# Minibinder design against a DUF2794 domain-containing protein

The target is a DUF2794 domain-containing protein from Pseudomonadota.

Target sequence: MSESETPQSQQAGGVIAFPSPAKTPTVTFDRRELAELLNLYGRMVALGEWRDYAIDFLKDKAQFSVYRRSSEVPLYRFVKDPALAKRQGAYSVVAATGLVLKRGPDLSRVLRVVDKRLSVVS

Starting binder sequence: EVRFRSGKISKEEAKKLIELFDKLEKAKTIKEILKAYKEALKSGLNKQKAEGLVAMVAGVGAEDYSPEEVIALAKQ

Backbone model:
């Protein structure tokens, strides 16, 4: 009788039944958004422009930060803020100074502001 | 709140990360995710970076898999 009140999911062996979370969901990038960001990141790393990245999933936004060095200040932050989707657009690029370089509803177009591939193509 | 960091990364590591991400993007089952993860480790990708990418993809797109489930299976 009292054992039926014990914590569940103590078994780790075959199938992990985890979690029915009561936790607050975060803003995330979907697979297409991640593909765009990581493909840009990979190109810029190959060019020697960027080194590190960080991704943050927060209550109100998701952000992808890129760094030239292992410094604390990212060169750029690529932000998805769904609360802005009906206004200026959910996506933005923020420079190291905090200046918003571009905002819009289309991630691909917003990312153009930093994509060296576009500046080289003639 | 969830945070993933690549840390300091070489061009070779970045290529391996992108290859892993591409396979994870196409994966539809936990079995396919684990296969891609293990292949990335065999190629020499750092375990912490590989785990971070798996957790990120599983937590973003796969309704059938939670990030915690995928990380637990990948660590076993």
């Amino acid at each position: 009788m009292s054992e039926s009140e014990t914590p569940q999911s103590q078994q780790a062996g075959g199938v992990i039944a985890f979690p029915s979370p009561a936790k607050t969901p975060t803003v995330t990038f979907d697979r297409r958004e991640l593909a765009e960001l990581l493909n840009l990141y990979g190109r810029m790393v190959a060019l020697g422009e960027w080194r590190d990245y960080a991704i943050d999933f927060l209550k109100d936004k998701a952000q992808f930060s890129v760094y030239r060095r292992s410094s604390e200040v990212p060169l750029y932050r690529f932000v998805k803020d769904p609360a802005l989707a009906k206004r200026q657009g959910a996506y933005s690029v923020v420079a190291a100074t905090g200046l918003v370089l571009k905002r819009g509803p289309d991630l691909s177009r917003v990312l153009r502001v930093v994509d060296k591939r576009l500046s080289v193509v003639s | 709140e969830v945070r993933f960091r690549s840390g300091k990364i070489s061009k070779e590591e970045a290529k391996k990360l992108i290859e892993l991400f591409d396979k994870l993007e196409k994966a539809k089952t936990i079995k396919e995710i684990l296969k891609a993860y293990k292949e990335a480790l065999k190629s020499g990708l750092n375990k912490q970076k590989a785990e971070g990418l798996v957790a990120m993809v599983a937590g973003v797109g796969a309704e059938d898999y939670s990030p915690e489930e995928v990380i637990a299976l990948a660590k076993q």

All structures and binding effects described here are computed predictions rather than experimental results.

## Round 1

Relative to the starting binder, lysine in place of Phe4 and arginine in place of Leu24 are predicted to disfavor complex formation. Both trade a hydrophobic side chain for a positive one, in the binder's strand and first helix respectively. Neither design docks convincingly, so contacts cannot explain the difference. The starting binder remains the template, the design on which changes are made.

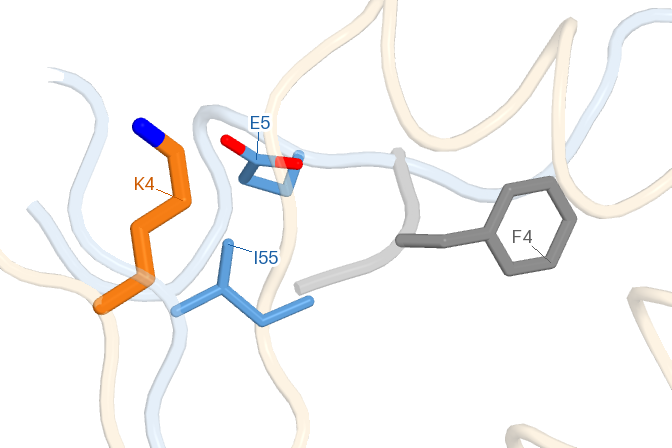
Lysine (orange) in place of Phe4 (gray), with target Glu5 and Ile55 (blue) and the template overlaid on the variant's pose. Each close-up shows one of several predicted models, with close polar atoms joined by dashes; the text counts only contacts that most of the models share.

## Round 2

Versus the template, a binder with proline in place of Gly7 is predicted to bind worse. Proline may restrict the loop after the strand, but with no reliable placement for either design, this is only a guess. Gly7 stays.

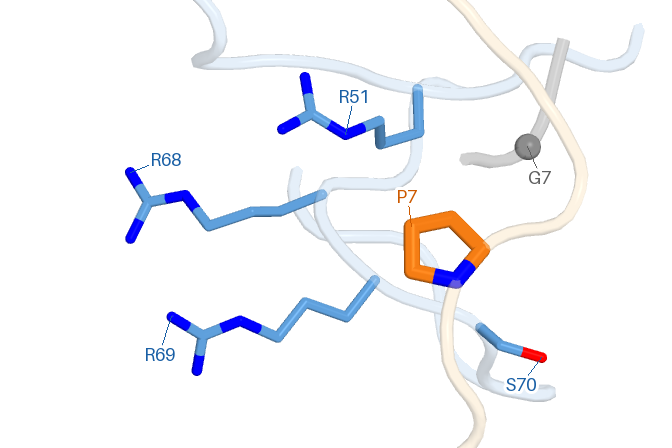
Proline in place of Gly7, with target Arg51, Arg68, Arg69 and Ser70 and the template overlaid on the variant's pose.

## Round 3

If the binder takes lysine in place of Ala14, phenylalanine in place of Met56 and lysine in place of Glu68, binding is expected to go down. The changes lie in the first, third and fourth helices. The docking is uncertain before and after, leaving no contacts to compare, and none of the three is kept.

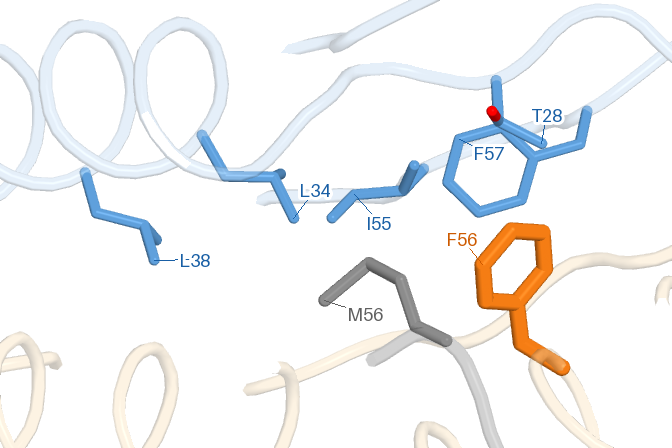
Phenylalanine in place of Met56, with target Leu34, Leu38, Ile55 and Phe57.

## Round 4

The variant with methionine in place of both Phe4 and Lys8, and leucine in place of Glu68, shows poorer predicted binding. It loses an aromatic ring from the strand and a charge each from the following loop and the fourth helix. There is still no trustworthy complex to interpret, and the template stands.

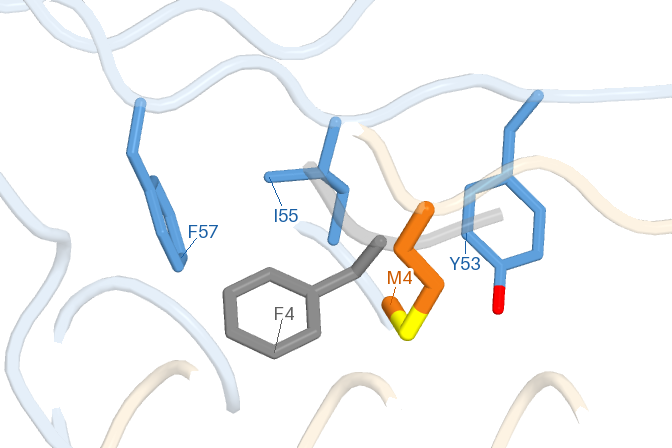
Methionine in place of Phe4, with target Tyr53, Ile55 and Phe57.

## Round 5

With aspartate in place of Glu1, leucine in place of Glu25 and lysine in place of Ala72, the binder is predicted to hold the target far more tightly. A well-defined complex now emerges. Leu25, on the first helix, rests against target Arg31, Leu34 and Ala35, and its backbone hydrogen-bonds to that arginine. Binder Asp1 only grazes target Thr26, Phe57 and Leu58, while Lys72 on the fourth helix makes no lasting contact.

Leucine plausibly suits this largely nonpolar helical patch better than a carboxylate, which is costly to bury, although the three changes are not tested separately. All three enter the template.

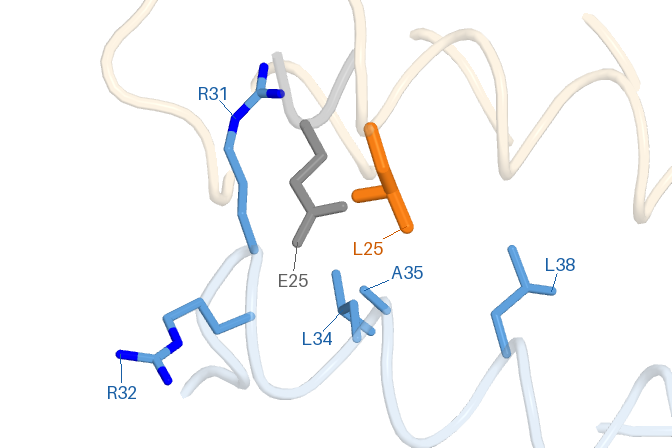
Leucine in place of Glu25, with target Arg31, Leu34, Ala35 and Leu38.

## Round 6

Relative to the new template, isoleucine in place of both Phe4 and Ser6, with aspartate in place of Glu63, is predicted to strongly disfavor complex formation. In the template, binder Phe4 and Ser6 pair backbone to backbone with target Ile55 and Tyr53 respectively, and both lean on that tyrosine. Ser6 makes a further hydrogen bond to the tyrosine's backbone, and binder Glu63, in a loop, forms a salt bridge with target Arg31. The variant has no dependable pose, perhaps because several anchors are disturbed together, and it is dropped.

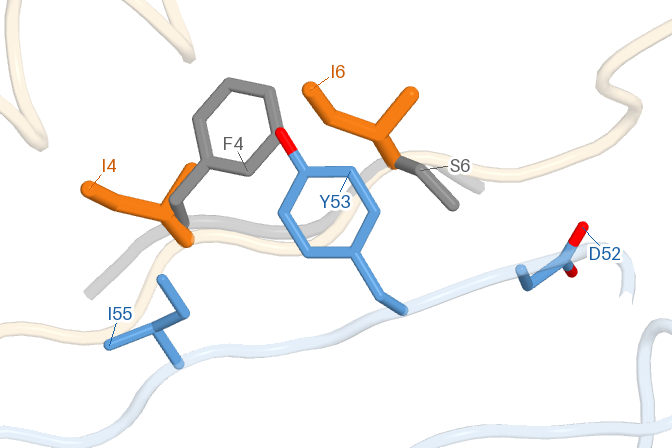
Isoleucine in place of Phe4 and Ser6, with target Asp52, Tyr53 and Ile55.

## Round 7

Versus the template, a binder with methionine in place of Phe4 and leucine in place of Phe21 binds worse in the model. Met4 keeps the backbone pairing with target Ile55 and touches that residue instead of target Tyr53. On the binder's first helix, Phe21 spans target Leu34, Leu38 and Ile55, whereas leucine reaches only Leu38. The binder moves, losing hydrogen bonds from its Arg5 and Lys11. The aromatic rings probably fill this surface more completely, and both stay.

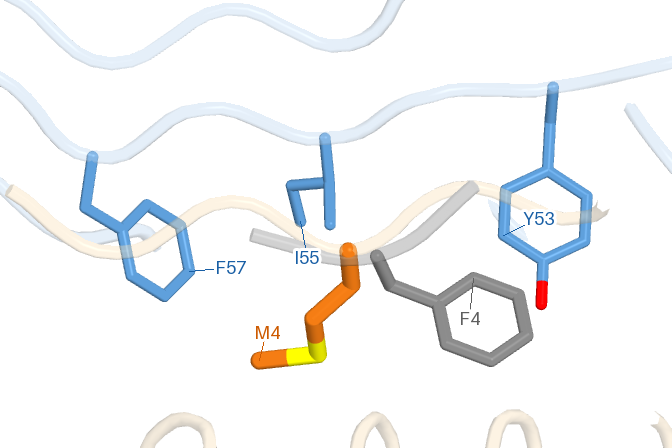
Methionine in place of Phe4, with target Tyr53, Ile55 and Phe57.

## Round 8

If the binder takes valine in place of Ser6, arginine in place of Lys8 and tyrosine in place of Lys11, binding is expected to fall sharply. No reliable complex remains. Valine lacks the hydroxyl with which Ser6 can bond to the backbone of target Tyr53. Tyrosine may also fail to replace the hydrogen bond from Lys11, early in the binder's first helix, to the backbone of target Ala46. Binder Lys8 has little contact to lose. The template is retained.

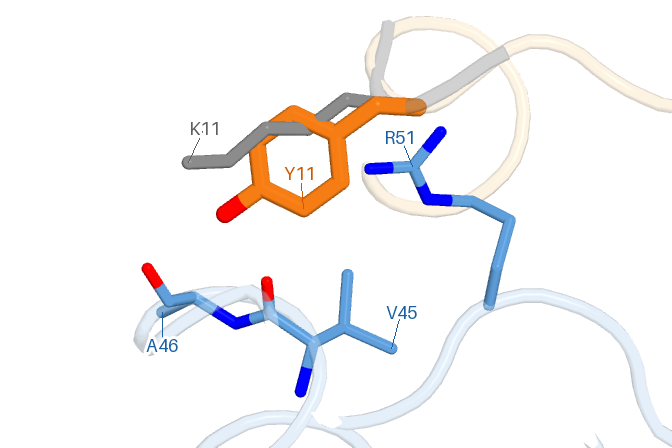
Tyrosine in place of Lys11, overlaid on the template's pose, with target Val45, Ala46 and Arg51.

## Round 9

The variant with aspartate in place of Lys8 shows much poorer predicted binding. The loop lysine only brushes target Asp52, Arg69 and Ser70. Aspartate gains a hydrogen bond to the backbone of target Ser70, but brings a negative charge close to target Asp52. The binder shifts: its Arg5 leaves target Ile55 and Asp56 for a salt bridge with Asp52, and its Ile9 loses a backbone hydrogen bond to that same aspartate. Charge repulsion is a likely cause, suggesting that even a peripheral position must suit nearby charges. Lys8 stays.

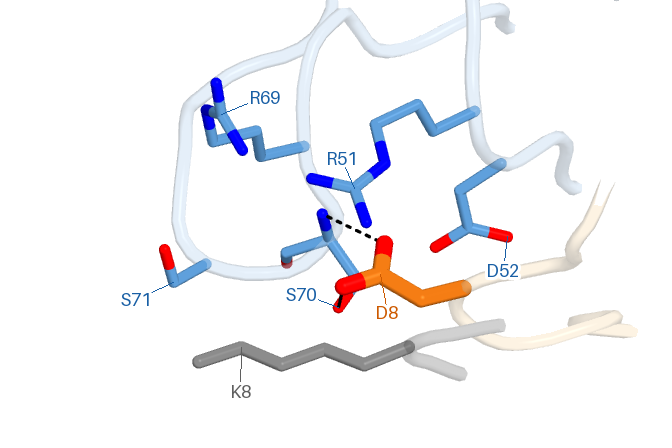
Aspartate in place of Lys8, with target Arg51, Asp52, Arg69 and Ser70.

## Round 10

With tyrosine in place of Arg3 and phenylalanine in place of Val60, the binder is predicted to hold the target far less tightly. On the strand, tyrosine still touches target Asp56 but cannot make arginine's salt bridge. On the third helix, Val60 sits against target Leu34 and Phe57, while phenylalanine only skims target Arg31. In the altered pose, binder Phe21 also loses target Ile55. Lost charge pairing, excess bulk or both may be responsible, and neither change is kept.

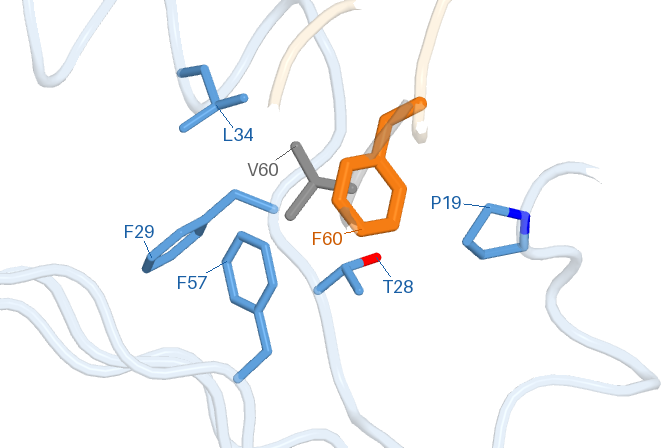
Phenylalanine in place of Val60, with target Phe29, Leu34 and Phe57.

## Round 11

Relative to the template, methionine in place of both Phe4 and Leu25, with alanine in place of Glu63, is computed to disfavor complex formation. Met4 retains its backbone pairing but loses target Tyr53. Met25 touches target Arg31 without reaching Leu34 or Ala35, and alanine removes the salt bridge to that arginine. The repositioned binder gains some packing through its Ala14 and Phe21, apparently too little to compensate. The template stands.

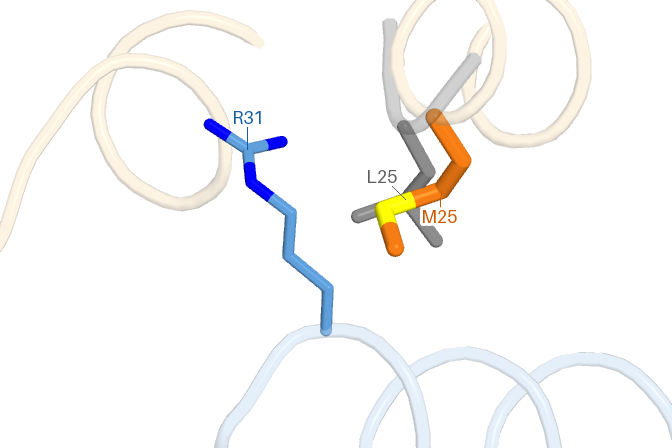
Methionine in place of Leu25, with target Arg31 and the template overlaid on the variant's pose.

## Round 12

Versus the template, a binder with tyrosine in place of Ile18, glutamine in place of Phe21 and phenylalanine in place of Leu25 is predicted to bind far worse. These positions form one face of the first helix, where Ile18 fits against target Leu38, Tyr41, Gly42 and Val45. The variant cannot be placed with confidence and is dropped. Two larger side chains flanking a newly polar one probably spoil the hydrophobic fit.

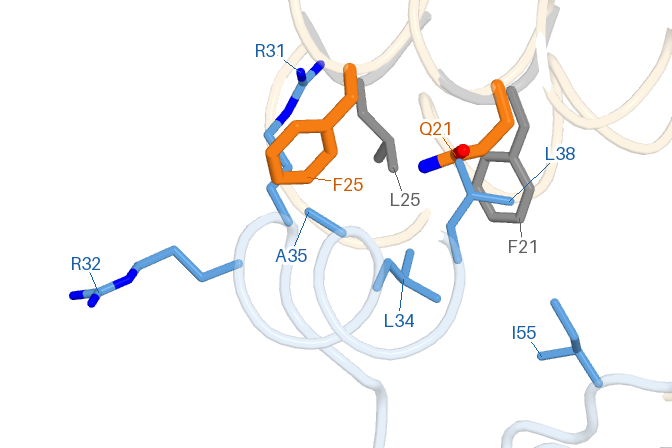
Phenylalanine in place of Leu25 and glutamine in place of Phe21, overlaid on the template's pose, with target Arg31, Leu34, Leu38 and Ile55.

## Round 13

If the binder takes glutamate in place of Asp1, asparagine in place of Leu25 and aspartate in place of Glu63, binding is expected to go down. Glu1 gains contact with target Leu58, but polar Asn25 hardly reaches the patch that leucine covers, and the shorter Asp63 loses the salt bridge to target Arg31. As the pose adjusts, binder Phe4 slips from target Tyr53 to Phe57. The losses along the target helix seem to outweigh the gains, and nothing is carried forward.

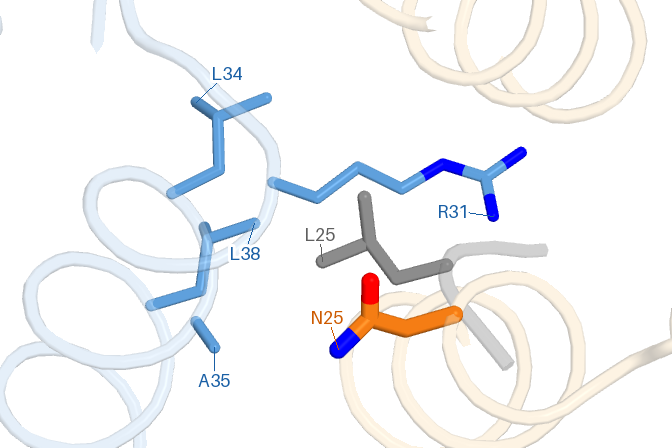
Asparagine in place of Leu25, with target Arg31, Leu34, Ala35 and Leu38.

## Round 14

The variant with glutamine in place of Val2 shows better predicted binding. At this strand position, both residues pair with the backbone of target Phe57 and lie against it, while binder Arg3 loses its salt bridge to target Asp56 in the variant. The contacts therefore do not explain the gain. Gln2 joins the template.

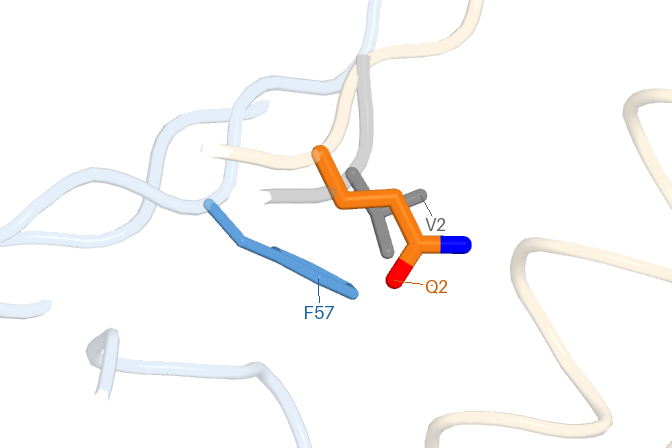
Glutamine in place of Val2, with target Phe57.

## Round 15

With glutamine in place of Asp1 and threonine in place of Ser6, the binder is predicted to hold the target more tightly. Gln1 touches target Leu58, as aspartate does in the current template, and Thr6 preserves serine's hydrogen bonds and packing with target Tyr53. Binder Arg3 regains its salt bridge to target Asp56, and binder Phe4 adds packing against target Ile55.

Threonine is branched like the isoleucine and valine tried earlier but keeps a hydroxyl, which suggests that this group matters. Either change could account for the gain, and both enter the template.

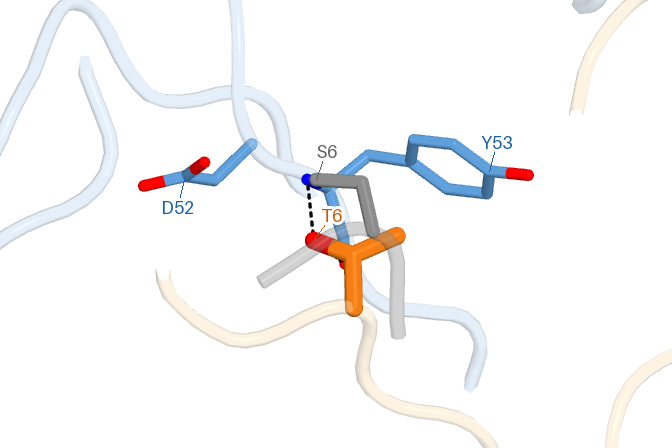
Threonine in place of Ser6, with target Asp52 and Tyr53.

## Round 16

Relative to this template, aspartate in place of Thr6, isoleucine in place of Gly7 and leucine in place of Ser10 are predicted to strongly disfavor complex formation. The docking becomes uncertain. Binder Gly7 and Ser10 only graze target Asp52 and Arg51 respectively, but bulky replacements may distort their loop. Aspartate also removes the hydroxyl at position 6 and could repel target Asp52. These effects cannot be separated, and the template is retained.

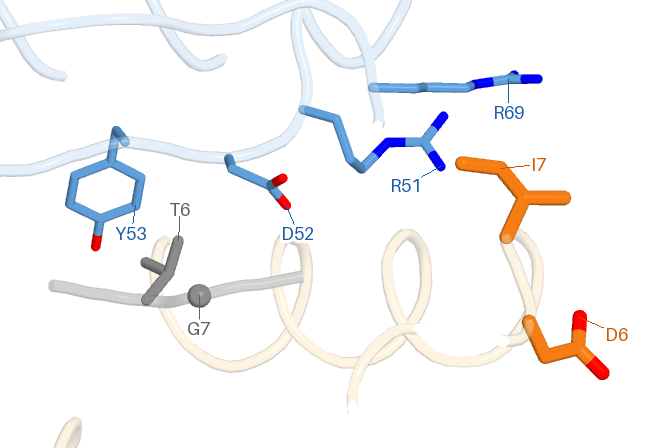
Aspartate in place of Thr6 and isoleucine in place of Gly7, overlaid on the template's pose, with target Arg51, Asp52 and Tyr53.

## Round 17

Versus the template, a binder with leucine in place of Arg5 is predicted to bind far worse. Both side chains touch target Ala54, so the local contact does not explain the drop. The pose moves, however: binder Phe4 trades its packing against target Tyr53 and Ile55 for Phe57, and binder Leu17 meets the tyrosine instead. Arginine may help position the strand between target Asp52 and Asp56, and it stays.

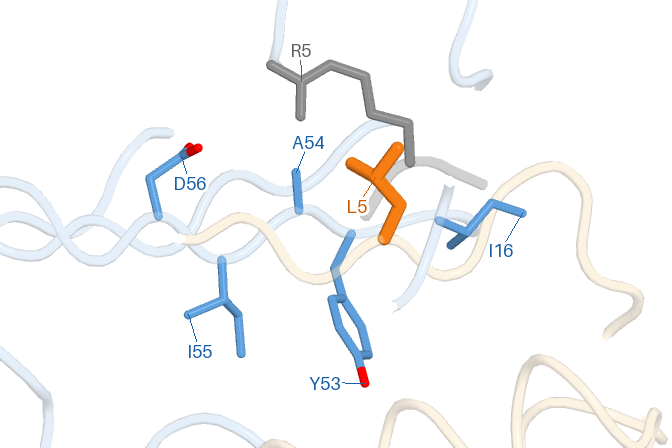
Leucine in place of Arg5, with target Tyr53, Ala54, Ile55 and Asp56.

## Round 18

If the binder takes glutamate in place of both Gln1 and Leu25, and tyrosine in place of Ala62, binding is expected to fall sharply. The variant has no convincing pose and is dropped. In the template, Gln1 touches target Leu58, Leu25 covers target Arg31, Leu34 and Ala35, and loop residue Ala62 has no stable partner. Both glutamates restore starting residues, and the charge at position 25 is the likeliest cause, consistent with round 5.

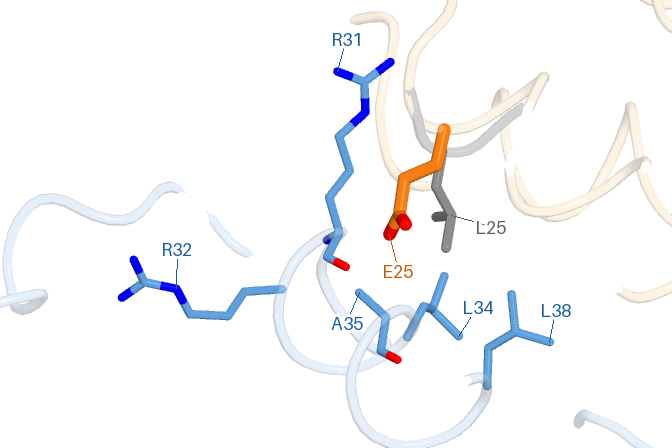
Glutamate in place of Leu25, overlaid on the template's pose, with target Arg31, Leu34, Ala35 and Leu38.

## Final design and the target's preferences

The best design is the template from round 15, predicted to bind far better than the start. It carries Gln1, Gln2, Thr6, Leu25 and Lys72.

Final binder sequence: QQRFRTGKISKEEAKKLIELFDKLLKAKTIKEILKAYKEALKSGLNKQKAEGLVAMVAGVGAEDYSPEEVIKLAKQ

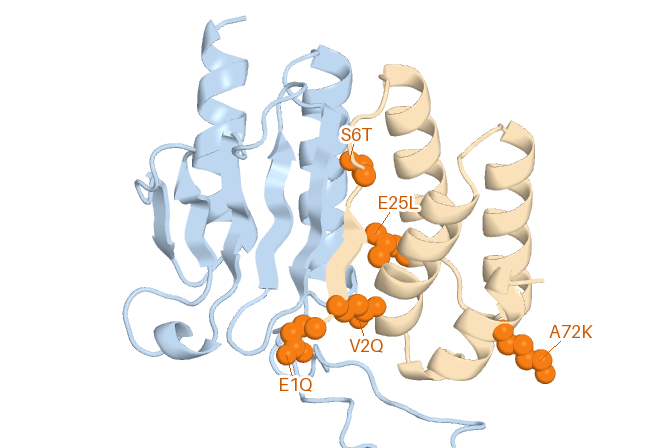
The whole final complex, with the target pale blue, the binder pale orange and side chains that differ from the start as orange spheres.

The predictions favor a binder that pairs with the target's strand while covering the neighboring helix. Binder positions 2, 4 and 6 make backbone hydrogen bonds with target Phe57, Ile55 and Tyr53. The preferred side chains are glutamine at 2, an aromatic ring at 4 and a small hydroxyl-bearing residue at 6, followed by glycine. Positive residues at 3, 5 and 8 suit the acidic surface of target Asp52 and Asp56.

Against the target helix, the models favor the hydrophobic row of binder Ile18, Phe21 and Leu25, with binder Lys11 bonding to the backbone of target Ala46. Binder Met56 and Val60 complete the cover over target Leu34, Ile55 and Phe57.

The clearest things to avoid, each predicted to be very costly alone, are aspartate at binder position 8 and leucine at 5. Combined changes also argue against polar residues at 21 or 25, losing the ring at 4 or 21, losing the hydroxyl at 6, and placing bulky aromatics at 18, 25 or 60.